# A minibinder for the helical face of an archaeal CCA-adding enzyme

The binder covered a mostly helical surface of the CCA-adding enzyme from a Nitrososphaeria archaeon, where hydrophobic side chains lay among short loops and several arginines. The binder itself had 91 residues and four helices.

Target sequence: MTGLEEVIERARRIVRPTRLEERRLKRIVEAALSAAREEISGVAGALDVSLEGSAAKNTWIRGRAEADIFIHFDPKVSREELEKLIVEIGSRLIRSLGGEPMIMYADHPYVEGVVDGVTVDIVACYRVEPPNWISATDRTPYHTRYVLSRLKPGQEEEVRLLKGFMRACGVYGAEIRVEGFSGYLTELLTIYYGDFINAIREMAGVEAADHDRP

Starting binder: GLLEDFEELKKEFGDEEAIEALLSNVKEMASFIIKAASGSKDPKFKEKGKKKVERNYEYDEKLKEKGKISDEEYEFLNEIVNEFGKVIIEQ

Structure prediction before any mutation:
């Protein structure tokens, strides 16, 4: 085993979720989805609930269990009403899970809380078809579906390695937009290049990796 | 292809300046790791790689001092920086 191979094997253990974390996330996701479906019952324009992001893709890393719960709204719901509804619904939902809700801001508000060590985000999006985006979050379910359709078994660990590597480069976690970009980038790199070593060779400009891509 | 997806992703996520800074750092670190793994003993390369690893440690320290990351995340980052840094420094 080369020095790089040894580093990779140790890094693989560092980024791998523990079994305790996996069980905790599964339990919290199930509770959150159930509670969210109850919350939107009878709410005009709230059409569906889904799990999105790294939990849905199984690409989250140790210590970073996140449940991204998306509420899908009818495109006819105004931006103002959507933002009001997500804050109201999300706050009640987080409290019902035993967390303390915090309103977070990106392109539009979402509600976050920590429940038994799992970060739970309650996020609104519109139910629209590409390319007819209304809000930035409308893309997220499509990114999730794309990754799920393209990642091969075992590639989730390669994504986790890339996420760990990017964190080691000292830029991860500074801005919410950059964090979301880097997460999806690691998934795309893995899909396109197959594994961690090929992805970092491509990023270093190793010509052999370029010749192997259609 | 990937290049097109990459450009669309940069536009989709907005802050292109921050994204380019991220990509520059990641590409630079990848270059150090790959060259070191191929057995390079170039003293200039080794000196630059060591400084890059040190800057990554300093960045994590600043994040902790500003309250941007938890003690647990700080320890995780140090562990990862240390592992990848071994490839560069120990060559």

All structures and outcomes were computed, with each change judged from a predicted interface and nothing measured. Each design was made from, and compared with, the best so far, called the parent sequence. Changes always refer to binder residues.

## 1. Leucine 2 to valine

Changing leucine 2 to valine, in the first helix, was predicted to be tolerated. The shorter side chain still rested against the target's Tyr192 and Tyr193, which apparently accepted either aliphatic partner. The parent sequence stayed.

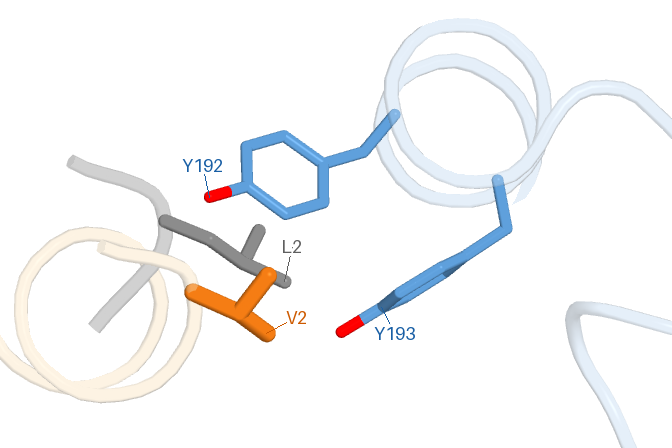
Leucine 2 to valine beside target Tyr192 and Tyr193, with the old side chain gray, the new one orange and target residues blue. In every panel, a dashed line is a polar contact in that particular model; the text goes by what most predictions agree on, which may be fewer bonds.

## 2. Leucine 22 to arginine

With leucine 22 changed to arginine in the second helix, computed binding held level. Leucine had touched target Val171 and Phe181, whereas arginine lay against Val178, perhaps using its long aliphatic stem. The change was not kept.

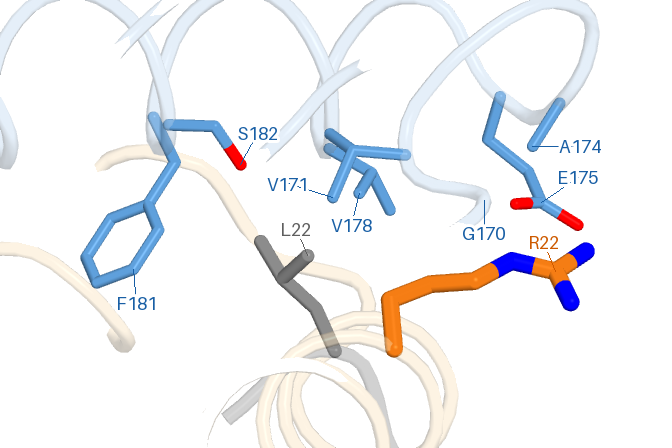
Leucine 22 to arginine near target Val171, Val178 and Phe181.

## 3. Valine 26 to lysine

The modelled interface deteriorated sharply when valine 26 became lysine. This second-helix valine had nestled among target Phe165, Met166 and Met203. The variant could not be placed reliably, probably because that nonpolar patch offered nothing to offset a buried charge. It was discarded.

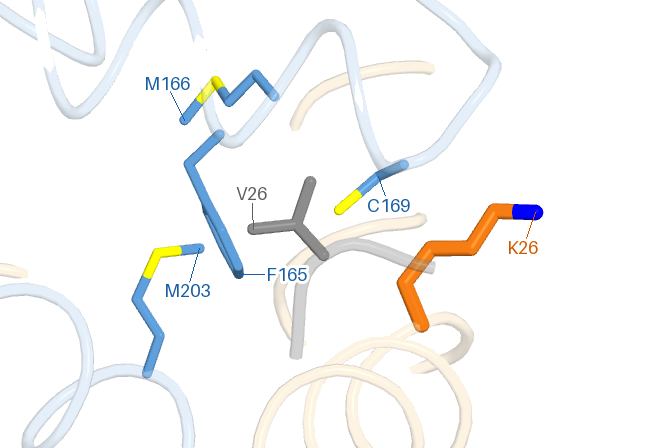
Valine 26 to lysine, overlaid on the earlier pose, with target Phe165, Met166, Cys169 and Met203.

## 4. Methionine 29 to serine

Methionine 29 to serine, one turn further along, was computed to be highly unfavorable. Methionine had covered target Phe165 and Cys169, and with serine no dependable binding arrangement emerged. The small polar side chain probably left this hydrophobic surface unfilled. Methionine stayed.

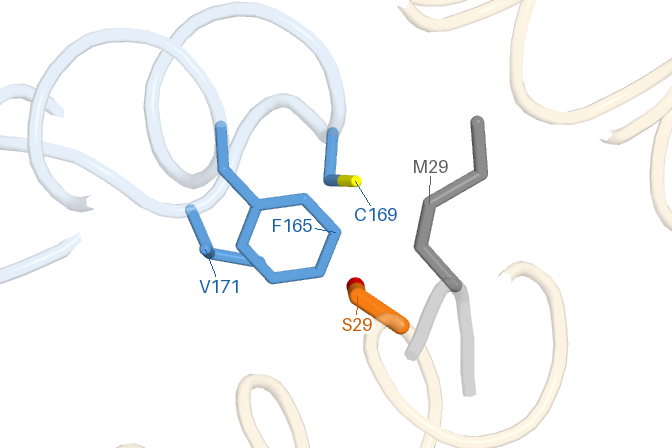
Methionine 29 to serine near target Phe165, Cys169 and Val171.

## 5. Phenylalanine 6 to valine

Computed binding went up when phenylalanine 6, in the first helix, became valine. The ring had pressed against target Phe181 and Leu185, which valine only grazed. Meanwhile, binder Asp15 gained a salt bridge to target Arg177. Removing bulk may have let the binder settle differently, although the local contacts did not explain the gain. This became the parent sequence.

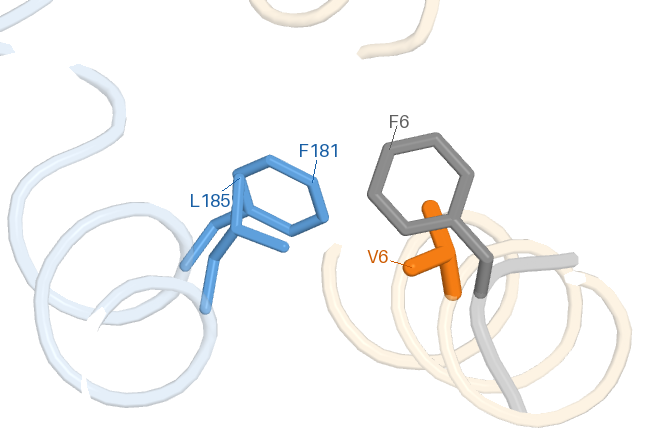
Phenylalanine 6 to valine beside target Phe181 and Leu185.

## 6. Asparagine 56 to isoleucine and aspartate 60 to histidine

Together, asparagine 56 to isoleucine and aspartate 60 to histidine, both in the third helix, were predicted to be advantageous. Position 56 only brushed target Ala168 before and after. Asp60 had lacked a stable partner, but histidine leaned on Ala168 and hydrogen-bonded to its backbone. Binder Phe13 also reached target Val178, while binder Leu23 left Phe181. The new hydrogen bond was a plausible contributor, though neither change was tested alone. Both were carried forward.

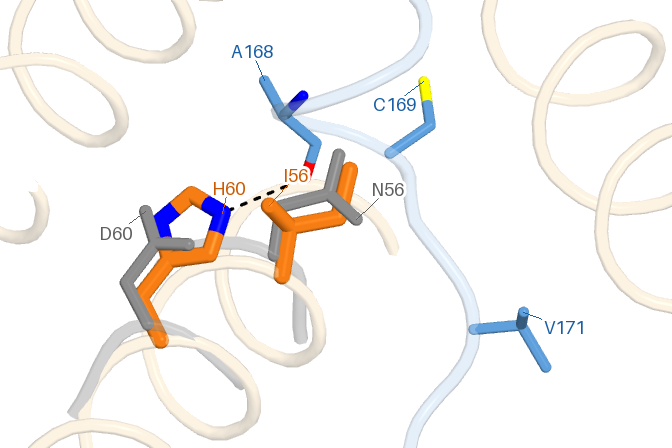
Asparagine 56 to isoleucine and aspartate 60 to histidine near target Ala168, Cys169 and Val171.

## 7. Glycine 1 to serine and glutamine 91 to asparagine

Glycine 1 to serine with glutamine 91 to asparagine left computed binding essentially unchanged. Position 1 still only skimmed target Tyr192. Asn91 moved closer to target Met1 and hydrogen-bonded to the Thr2 backbone, but contacts at a flexible chain end may be worth little. Neither change was retained.

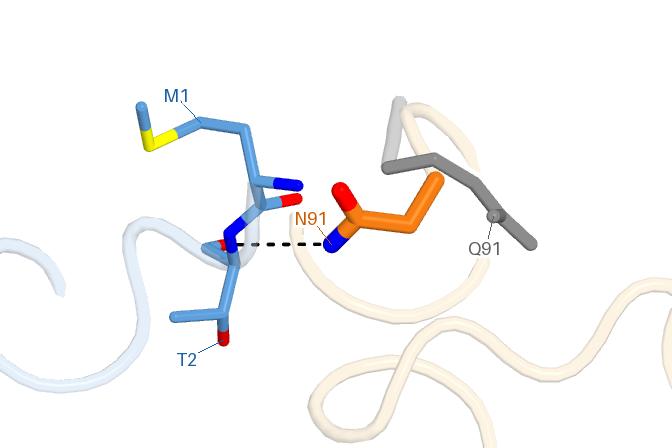
Glutamine 91 to asparagine beside target Met1 and Thr2.

## 8. Phenylalanine 13 to asparagine and alanine 21 to isoleucine

Phenylalanine 13 to asparagine in the first helix, plus alanine 21 to isoleucine in the second, was predicted to be neutral. Phe13 had spanned target Arg177, Val178 and Phe181, of which asparagine kept only Phe181. Position 21 shifted from target Val171 to Ala174. Binder Ala18 and Ile19 took over contact with Arg177 and Val178, possibly compensating. The parent sequence stood.

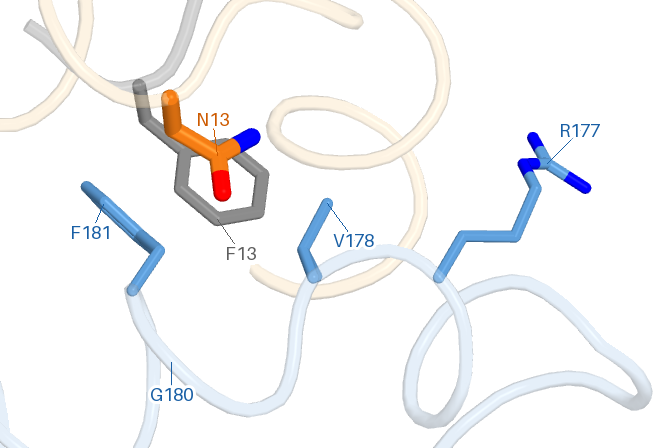
Phenylalanine 13 to asparagine near target Arg177, Val178 and Phe181.

## 9. Asparagine 82 to aspartate

Asparagine 82 to aspartate, in the fourth helix, made no appreciable difference to the modelled interface. Neither side chain consistently reached the target, so the added charge presumably stayed in solvent. The change was dropped.

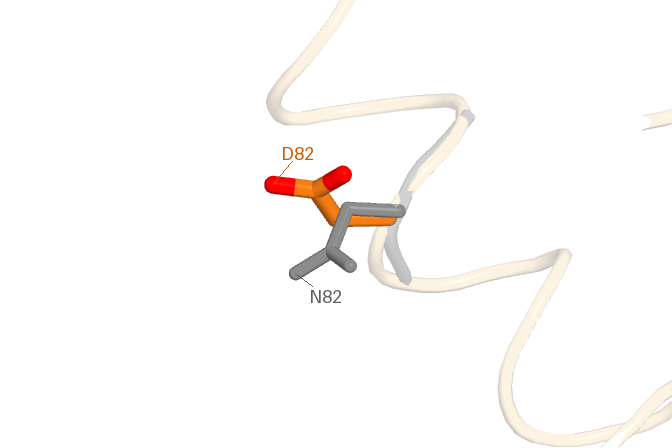
Asparagine 82 to aspartate, with no target residue close enough to draw.

## 10. Glutamate 12 to glutamine and leucine 77 to glycine

Computed binding went down after glutamate 12 to glutamine and leucine 77 to glycine. In the first helix, Gln12 still touched target Arg139 but lost the salt bridge. In the fourth, Gly77 gave up leucine's packing against target Arg167 and may have loosened the helix. Binder Asp15 also lost its bridge to Arg177 and approached the like-charged target Glu175. Either change could have been responsible, and both were rejected.

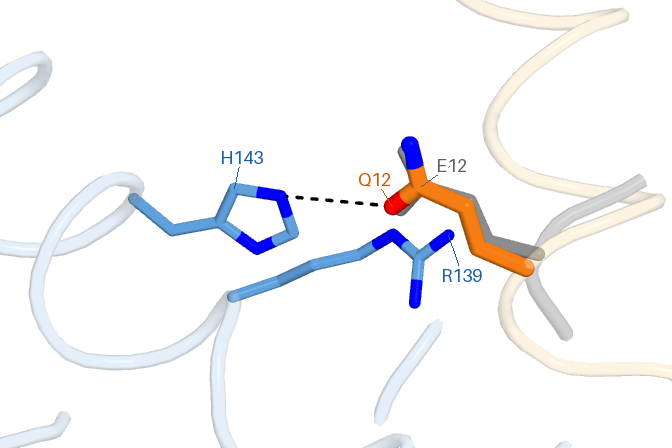
Glutamate 12 to glutamine beside target Arg139 and His143.

## 11. Isoleucine 34 to threonine and tyrosine 59 to tryptophan

Isoleucine 34 to threonine, paired with tyrosine 59 to tryptophan, was predicted to be tolerated. Threonine, also beta-branched, preserved the second helix's contacts with target Ile200, Arg201 and Ala204. In the third helix, tryptophan covered the target's Gly170 to Tyr172 loop as tyrosine had, though without the hydrogen bond to the Val171 backbone. The parent sequence remained.

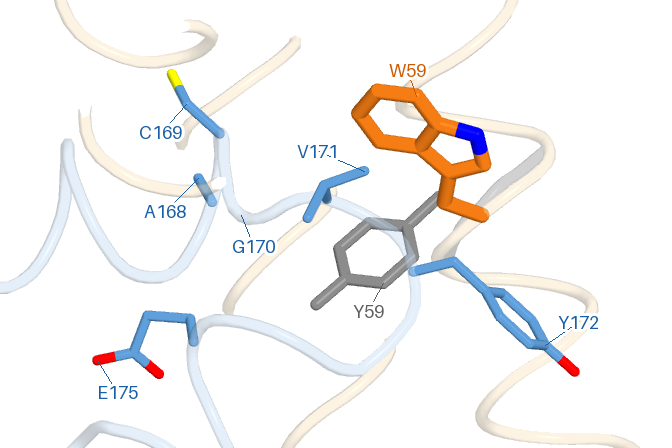
Tyrosine 59 to tryptophan against target Gly170, Val171 and Tyr172.

## 12. Phenylalanine 13 to tyrosine and glutamate 79 to glycine

The modelled interface held steady with phenylalanine 13 to tyrosine and glutamate 79 to glycine. Tyrosine stayed on target Phe181, exchanging Arg177 and Val178 for a hydrogen bond to the Gly180 backbone. Gly79, in the fourth helix, lost a salt bridge to target Arg62 and most contact with Ile14. Gains and losses may have cancelled, and neither change was adopted.

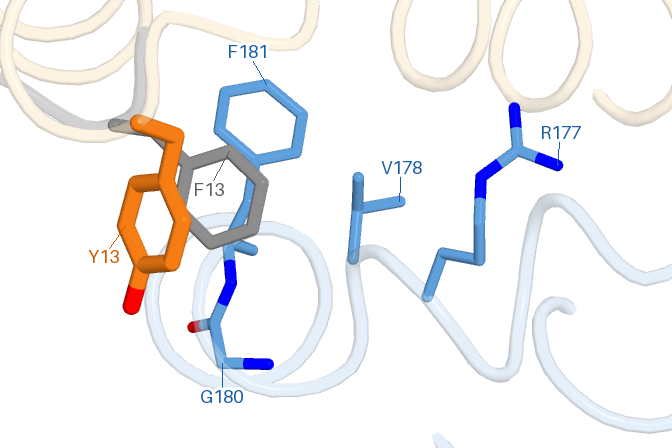
Phenylalanine 13 to tyrosine near target Val178, Gly180 and Phe181.

## 13. Alanine 21 to aspartate and phenylalanine 84 to glutamate

Alanine 21 to aspartate combined with phenylalanine 84 to glutamate was predicted to be severely damaging. Ala21 had touched target Val171, while Phe84, in the fourth helix, had sat among target Val7, Ala11, Phe165 and Phe196. No trustworthy complex was obtained. A carboxylate in that hydrophobic pocket seemed the likelier cause, but both changes put charge against nonpolar surface. The pair was discarded.

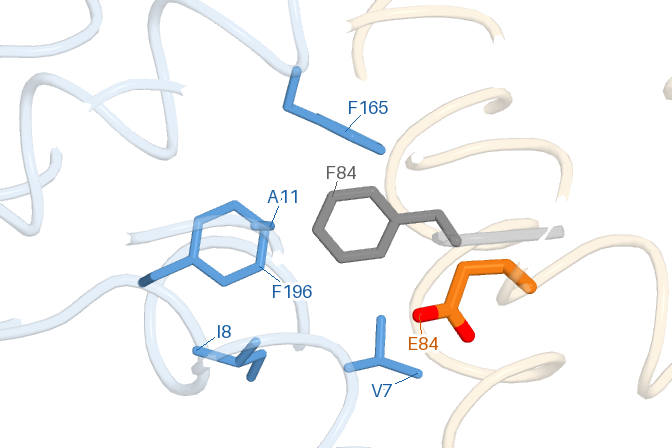
Phenylalanine 84 to glutamate, overlaid on the earlier pose, with target Val7, Ala11, Phe165 and Phe196.

## 14. Histidine 60 to asparagine and isoleucine 80 to histidine

Changing histidine 60 to asparagine and isoleucine 80 to histidine was computed to be unfavorable. Asn60 lost the packing and hydrogen bond to target Ala168. His80, in the fourth helix, kept isoleucine's contacts with target Ile14, Gly164 and Ala168 and added Arg167, but brought polarity to a largely nonpolar site. Binder Val26 also slipped off target Phe165. The two effects could not be separated, and the parent sequence was kept.

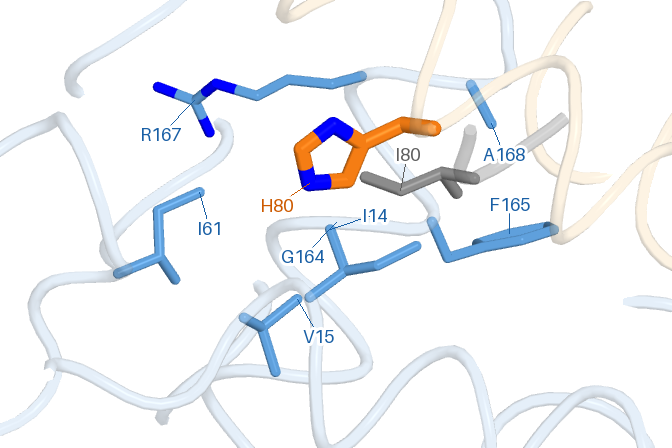
Isoleucine 80 to histidine near target Ile14, Gly164, Arg167 and Ala168.

## 15. Glutamate 12 to asparagine

Glutamate 12 to asparagine had little effect on computed binding. A hydrogen bond to target Arg139 replaced the salt bridge, so the charge appeared dispensable. That hinted at Gly77 as the problem in design 10, although glutamine had not made this hydrogen bond. The change was not kept.

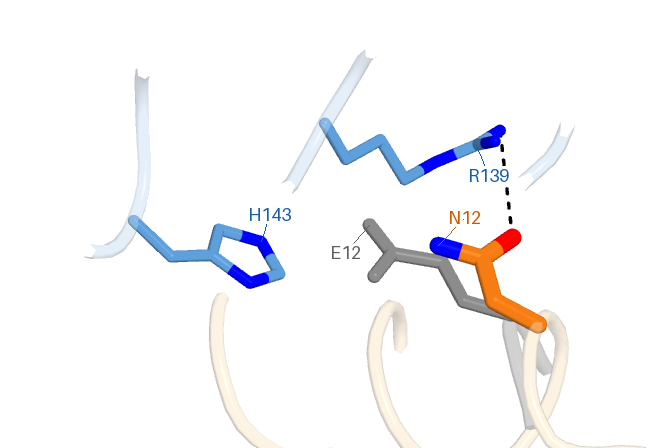
Glutamate 12 to asparagine beside target Arg139 and His143.

## What the target wanted from a binder

Design 6 was the best overall, carrying phenylalanine 6 to valine, asparagine 56 to isoleucine and aspartate 60 to histidine. Its interface was confidently modelled, and its predicted binding was far better than that of the start.

Final binder: GLLEDVEELKKEFGDEEAIEALLSNVKEMASFIIKAASGSKDPKFKEKGKKKVERIYEYHEKLKEKGKISDEEYEFLNEIVNEFGKVIIEQ

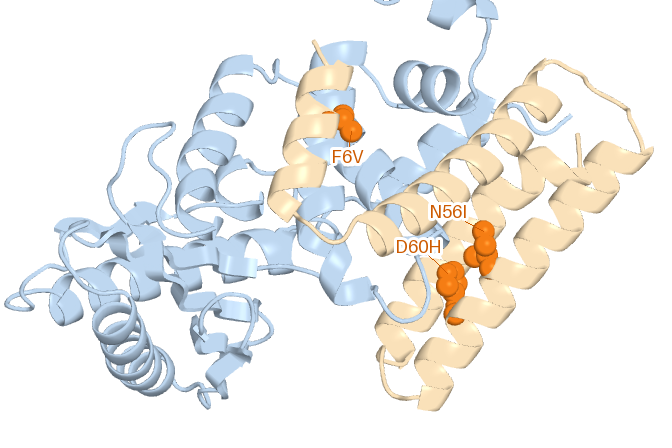
The final complex, with the target pale blue, the binder pale orange and side chains differing from the start as orange spheres.

The predictions favored a hydrophobic core around target Phe165, supplied by a compact nonpolar residue at binder position 26, a long one at 29 and probably an aromatic at 84. They preferred valine to phenylalanine at 6. Around target Arg167 and Ala168, they supported keeping Ile56, His60, Leu77 and Ile80, though only on evidence from paired changes. Binder positions 2, 12, 22 and 82 each accepted a substitution, as did 13, 34, 59 and 79 in combination. The main things to avoid were charge or small polar side chains in the core and, less certainly, glycine at 77 or histidine at 80.